Biochemist: Which surface does this minibinder cover on its target, an HTH hxlR-type domain-containing protein?

The target sequence is: MDQQLTPIQACSSREILEEISGKWSVMALTVLAYGPCRFNALKRSLEGISQKALTDTLRRLERNGLVERHVLATSPVGVEYELTELGLSAKSLYCALHQWTAENRTTIHEARERFDGRST

The starting binder, 67 residues long, is: PDPEISQAILERLKELAKQGYSFDEARAVARQILLDLGKVDPEYRFTEDELENVIANYMYQVAEYWQ

Backbone model:
Amino acid sequence: MDQQLTPIQACSSREILEEISGKWSVMALTVLAYGPCRFNALKRSLEGISQKALTDTLRRLERNGLVERHVLATSPVGVEYELTELGLSAKSLYCALHQWTAENRTTIHEARERFDGRST
Amino acid sequence: PDPEISQAILERLKELAKQGYSFDEARAVARQILLDLGKVDPEYRFTEDELENVIANYMYQVAEYWQ
């Protein structure tokens, strides 16, 4: 079983990782894993995100084939965002990362406090 | 709603970007245009949530102008 990437493989994967793992990308994909969502509902779920940051995040995810934008025949015209089949295929990865951070939040904060508490 | 009004709004936003307005300044202009439309056309009288979604939809379509 090959357990490590070659340096060349790691370099060629970095561009894709940068496109799909931005500050808000993992969180947006996690919310959309629960179903299609309108922009404002997404924005409310991603507390603290600006409209520009969410717009940029969703356009990047759409450009990379992870999210699909659906224009609805409503009045006013509605738009929903939904994970593609490709976006859903990565769900376990984003959920595992989120779960790991939640489980280790206290340990990480304690390490940070020890680092920050080192005095001269 | 009206395709011609939608296209005019999008063109205005593109011009604002070319003139150096920020994303947020252009968003404020889009908001004001829609509020003004709501004064004369019941089809454009939105709740605050609807208005924000409509604005977001316009800004999404032109966001590349603020790279």

Structural biologist: It covers a patch of helices bearing the target's Phe39, Asn40, Gln51 and Arg59, strands bearing Arg69 and Tyr81, and a loop around Pro76. The binder's third helix supplies most of the contacts, with others from its second helix and loops. All the structures and changes in binding we discuss are computed, and none is measured.

Biochemist: What happens with E52A in the binder?

Structural biologist: It ranks far lower than the start. Glu52, in the third helix, only grazes the target's Asn40 and Gln51, yet with alanine the binder cannot be placed reliably. Such slight contacts don't explain so large a loss.

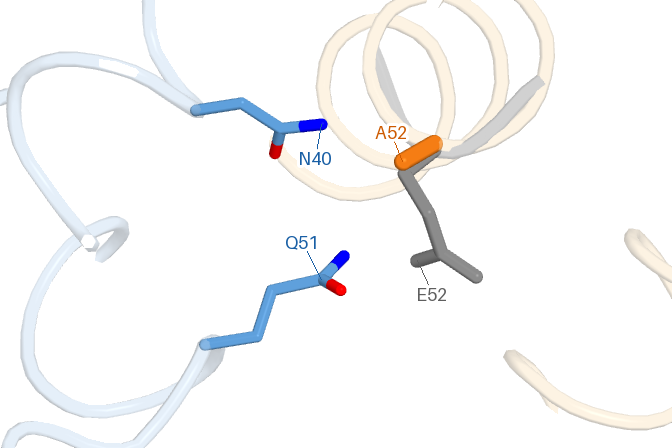
E52A is laid onto the earlier pose, with the old side chain gray, the new one orange, and target residues Asn40 and Gln51 blue. Throughout, dashed lines are the polar contacts of just the one model drawn; the text goes by what most predictions agree on, which may be fewer bonds.

Biochemist: And E52Q, at the same position?

Structural biologist: That is predicted to be tolerated, without a gain, so it isn't kept. Glutamine rests against the target's Asn40, while the binder's Asp49 and Asn53 each give up an interaction with that residue. Taken with alanine, this suggests that length or polarity matters more here than charge.

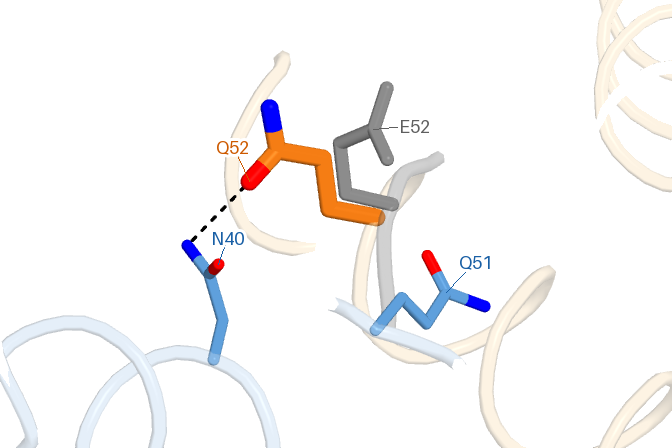
E52Q is shown beside the target's Asn40 and Gln51.

Biochemist: How does F23T fare?

Structural biologist: It brings a large predicted loss. Phe23, in the binder's second helix, lies against the target's Gln51 and Lys52, and the variant has no dependable binding arrangement. Threonine probably cannot cover the same surface as a broad ring.

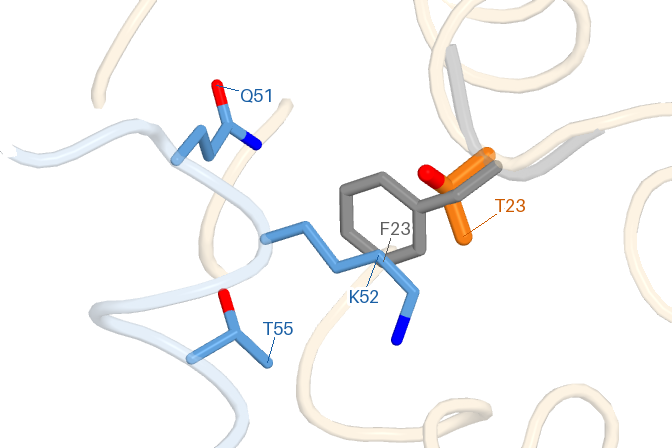
F23T is laid onto the earlier pose near the target's Gln51, Lys52 and Thr55.

Biochemist: What about E64Y+W66E?

Structural biologist: The pair comes out behind in the prediction. Near the end of the third helix, Glu64 forms a salt bridge with the target's Arg59, and the binder's Trp66 backbone hydrogen-bonds to the target's Lys52. The variant's placement is uncertain. Tyrosine cannot keep that charge pairing, but either replacement could be responsible.

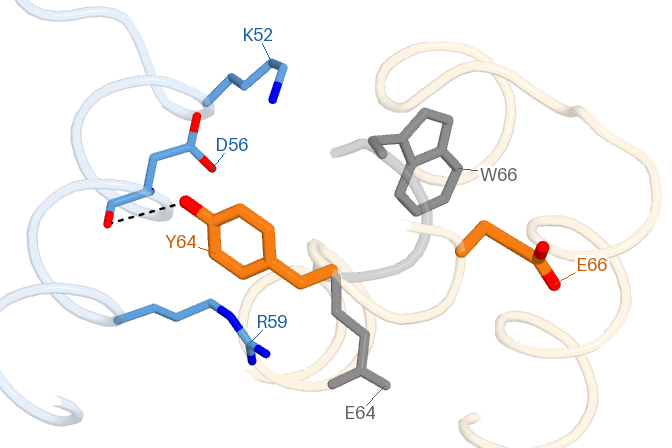
E64Y+W66E appears with the target's Lys52, Asp56 and Arg59.

Biochemist: Where does D2N+Q61E land?

Structural biologist: It ranks higher and becomes the working design. Binder position 2, in a loop, has no lasting target contact either way. In the third helix, Gln61 only brushes the target's Arg59 and Arg69, whereas Glu61 forms a salt bridge with Arg69, although the binder's Asn57 loses its hydrogen bond to that arginine. The new charge pair is the likelier explanation, but neither replacement is tested alone.

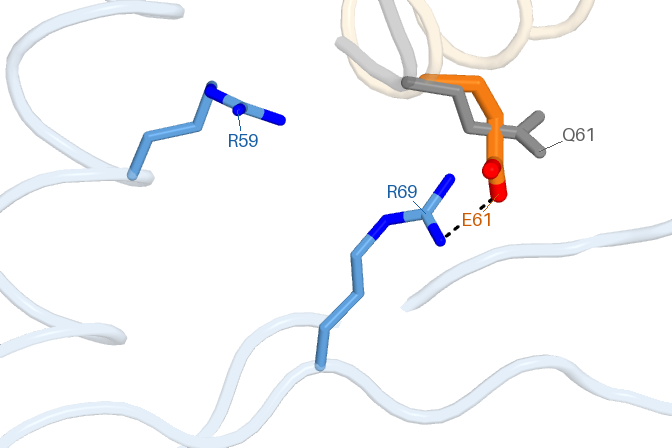
Q61E is shown with the target's Arg59 and Arg69.

Biochemist: What does R27K do?

Structural biologist: It scores level with the working design, so arginine stays. From the second helix, either side chain lies against the target's Gln51 and hydrogen-bonds to it, as suits long hydrogen-bond donors. The variant also picks up a backbone hydrogen bond from Trp66 to the target's Lys52, without evident benefit.

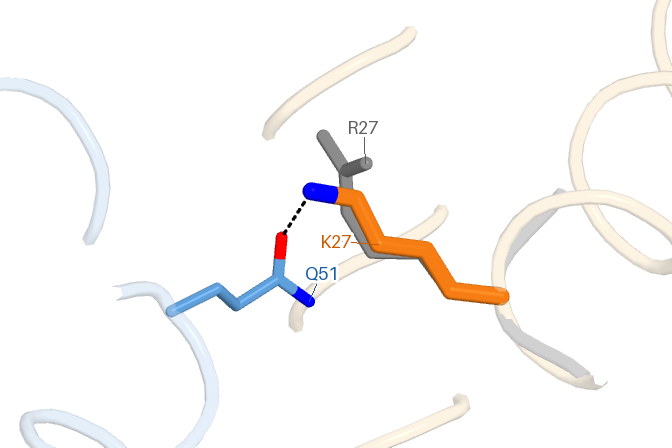
R27K is drawn beside the target's Gln51.

Biochemist: And F46L?

Structural biologist: The prediction is essentially unchanged, and Phe46 remains. Both hydrophobic side chains reach from a binder loop to the target's Pro76, so a ring seems unnecessary. The binder's Val54 loses touch with that proline, while its Asp49 gains a hydrogen bond to the target's Asn40.

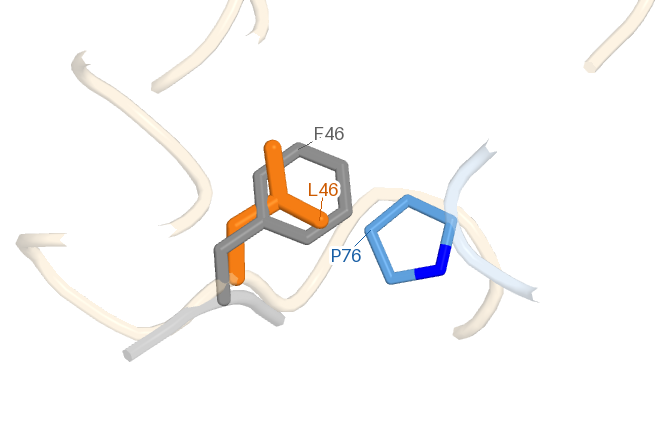
F46L appears next to the target's Pro76.

Biochemist: How does R27P compare?

Structural biologist: It is predicted to be tolerated, though it isn't adopted. Proline gives up the hydrogen bond to the target's Gln51 and scarcely reaches it, while contact with the target's Thr55 passes from the binder's Tyr60 to Phe23. Proline often disturbs helices, but no net cost shows here.

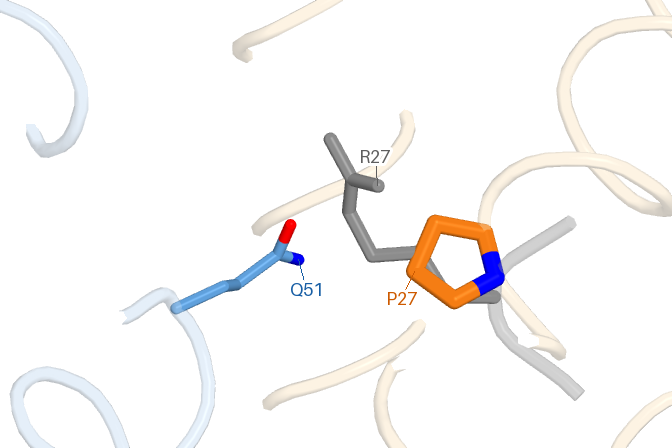
R27P is shown near the target's Gln51.

Biochemist: What comes of E43S?

Structural biologist: It ranks about the same and is left aside. Glu43, in a binder loop, just skims the target's Ser75, and serine makes no persistent contact, so there is apparently little to lose.

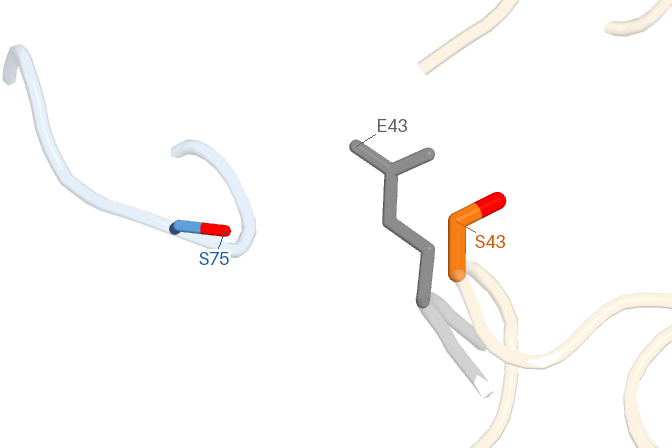
E43S is drawn with the target's Ser75.

Biochemist: What about F23I?

Structural biologist: It is predicted to be very damaging. The ring that meets the target's Gln51 and Lys52 is gone, and no trustworthy placement emerges. Isoleucine is hydrophobic but, like threonine, branches close to the backbone, so I infer that phenylalanine's shape and reach matter.

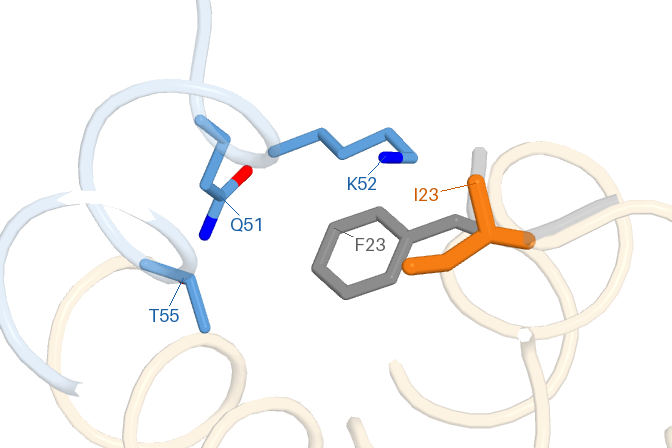
F23I appears with the target's Gln51, Lys52 and Thr55.

Biochemist: And D49H+E64Q?

Structural biologist: That scores far below the working design. The binder's Asp49 has a salt bridge to the target's Arg44 and a backbone hydrogen bond to its Asn40, while the binder's Glu64 pairs with the target's Arg59. The variant cannot be positioned with confidence. Removing negative charge from both ends of the third helix is a plausible cause, though the effects can't be separated.

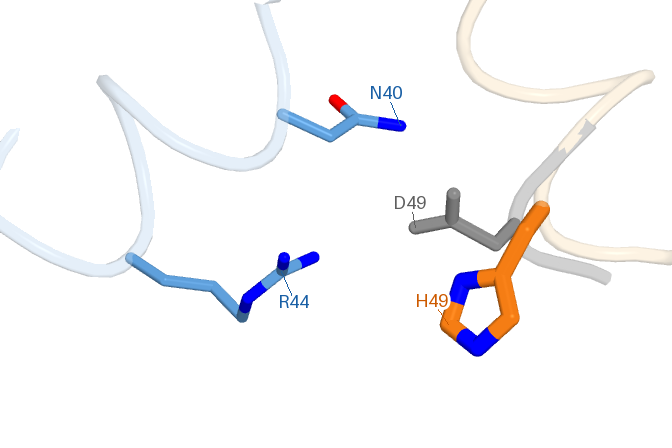
D49H is shown beside the target's Asn40 and Arg44.

Biochemist: How does Y60W do?

Structural biologist: It falls far behind in the prediction. Tyr60, in the third helix, nestles among the target's Thr55, Leu58, Arg59, Arg69 and Tyr81, hydrogen-bonding to its Glu62 and, through the backbone, Arg59. With tryptophan, the modelled complex is unreliable. The bulkier ring may fit poorly, and it lacks tyrosine's hydroxyl.

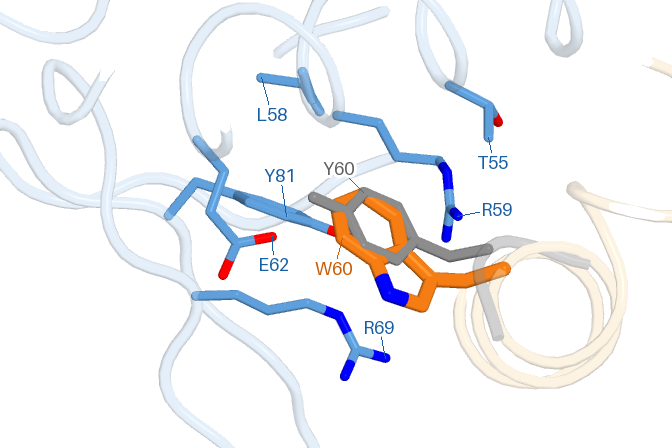
Y60W is drawn among the target's Thr55, Leu58, Arg59, Glu62, Arg69 and Tyr81.

Biochemist: What happens with N53E?

Structural biologist: It gives a predicted gain and joins the working design. Asn53, in the third helix, sits against the target's Asn40 and hydrogen-bonds to its backbone. Glutamate preserves this and also lies along the target's Arg38, forming a salt bridge, so its extra reach and charge probably help. The binder's Asp49 adds a hydrogen bond to the target's Asn40 too.

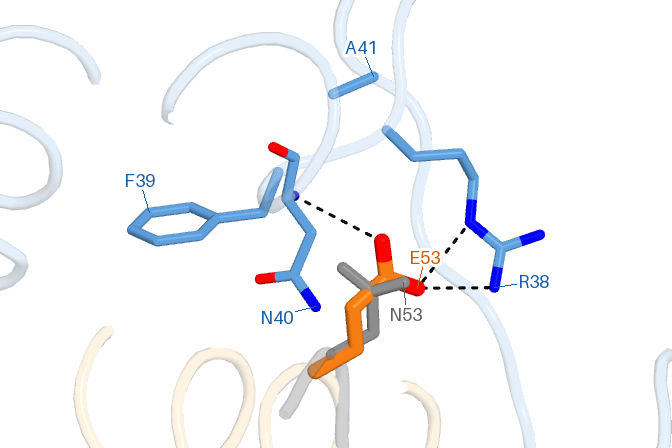
N53E appears with the target's Arg38, Phe39, Asn40 and Ala41.

Biochemist: Where does A63L+E64P land?

Structural biologist: It ranks far lower. The binder's Ala63 touches the target's Arg59, and leucine extends that contact to Thr55 and Asp56. Proline still meets Arg59 but cannot form Glu64's salt bridge, and the binder's Phe23 parts from the target's Gln51. Crowding, lost charge or a strained helix could each contribute.

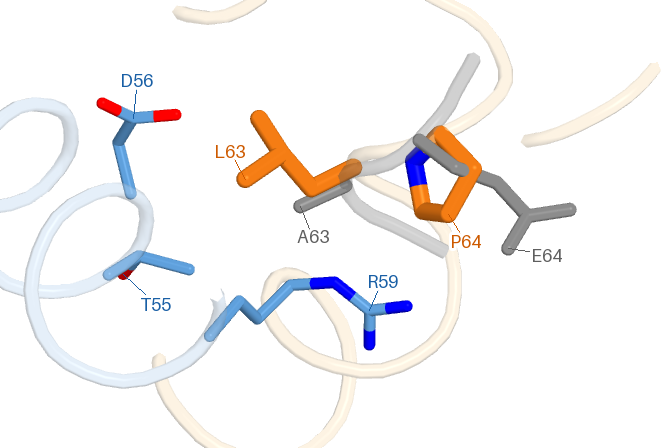
A63L+E64P is shown with the target's Thr55, Asp56 and Arg59.

Biochemist: And Y60V+E64D?

Structural biologist: The predicted loss is large. Tyr60's contacts, which now include a hydrogen bond to the target's Leu58 backbone, and Glu64's bridge to the target's Arg59 give way to an uncertain arrangement. Both new side chains are shorter and may fall short of their partners.

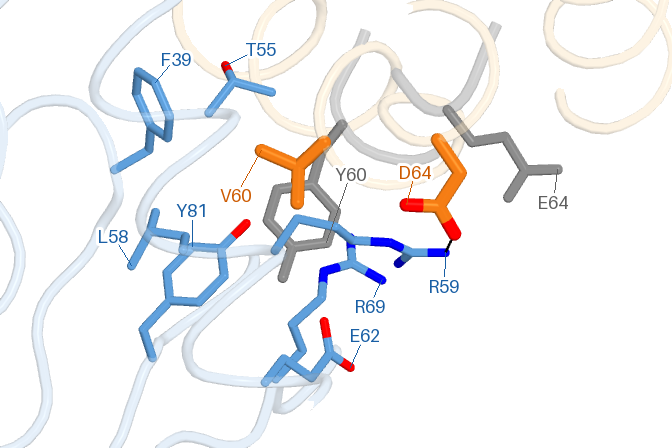
Y60V+E64D is drawn with the target's Phe39, Thr55, Leu58, Arg59, Glu62, Arg69 and Tyr81.

Biochemist: What does R27N do?

Structural biologist: It comes out ahead in the prediction and is carried forward. Asparagine keeps the hydrogen bond to the target's Gln51 without lying against it as arginine does. Since lysine and proline make little difference, a compact hydrogen-bonding side chain may be the advantage, though the contacts don't settle why.

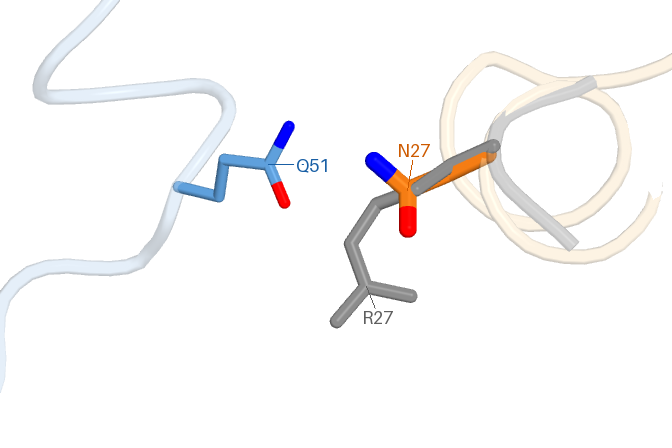
R27N appears beside the target's Gln51.

Biochemist: How does A56N+W66F fare?

Structural biologist: It scores far below the working design. Ala56, in the third helix, fits against the target's Phe39 and Gln51. Asparagine stays there and adds hydrogen bonds to the target's Asn40 and Gln51, but the binder's Asp49 and Glu53 lose hydrogen bonds to Asn40, and Asp49's bridge to the target's Arg44 breaks. Phe66 lacks tryptophan's faint contact with the target's Lys52. The new bonds may displace more useful ones, though neither replacement is isolated.

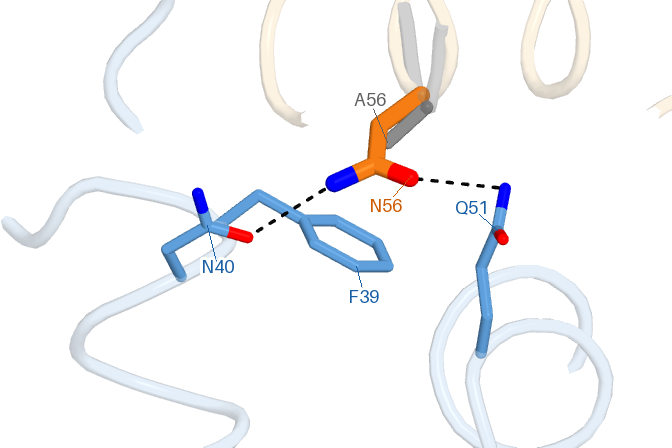
A56N is shown with the target's Phe39, Asn40 and Gln51.

Biochemist: What about Y60V alone?

Structural biologist: It is predicted to be damaging. Valine touches the target's Phe39, Thr55 and Tyr81 and keeps the backbone bond to Arg59, but loses the Glu62 hydrogen bond and the packing against Leu58, Arg59 and Arg69. New hydrogen bonds from the binder's Asn57 and Glu61 apparently don't compensate.

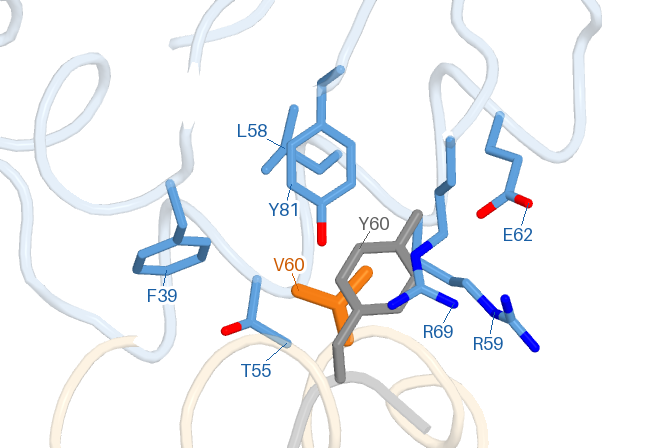
Y60V appears among the target's Phe39, Thr55, Leu58, Arg59, Glu62, Arg69 and Tyr81.

Biochemist: And A63E?

Structural biologist: It ranks far lower. Where alanine simply touches the target's Arg59, glutamate adds a salt bridge and meets Thr55, but it also approaches the target's negatively charged Asp56. The binder's Phe23 again leaves the target's Gln51, as in the variant with Leu63, so bulk may matter alongside repulsion.

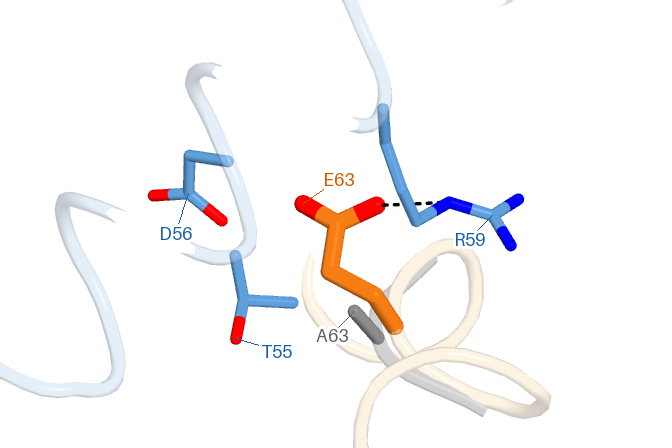
A63E is drawn with the target's Thr55, Asp56 and Arg59.

Biochemist: Which design is best overall?

Structural biologist: The one carrying D2N+R27N+N53E+Q61E, which ranks far above the start and has a confidently predicted interface.

Its sequence is: PNPEISQAILERLKELAKQGYSFDEANAVARQILLDLGKVDPEYRFTEDELEEVIANYMYEVAEYWQ

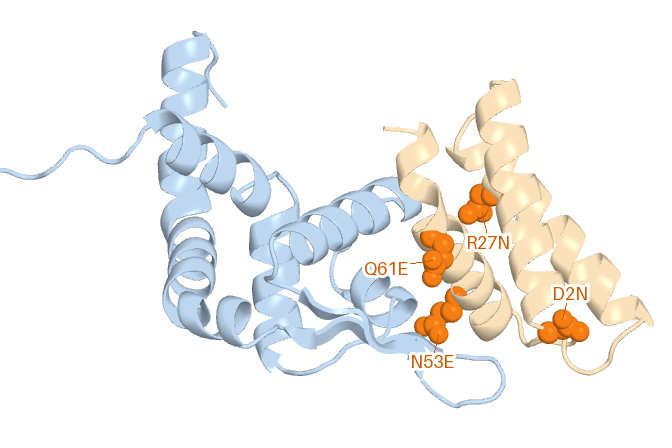
The whole final complex shows the target in pale blue and the binder in pale orange, with side chains that differ from the start as orange spheres.

Biochemist: So what does this target want from a binder?

Structural biologist: The predictions favor an acidic third helix matched to the target's arginines: binder Asp49, Glu53, Glu61 and Glu64 pair with Arg44, Arg38, Arg69 and Arg59, respectively. On the binder, they also favor phenylalanine at 23, tyrosine at 60, a compact amide at 27, glutamate or glutamine at 52, and small alanine at 63 and probably 56. Position 46 accepts either phenylalanine or leucine against the target's Pro76.

They argue against replacing the rings at 23 and 60, stripping away the paired acids, or putting negative charge beside the target's Asp56. An added salt bridge or hydrogen bond can still accompany a predicted loss, so each must be weighed against what it disturbs nearby.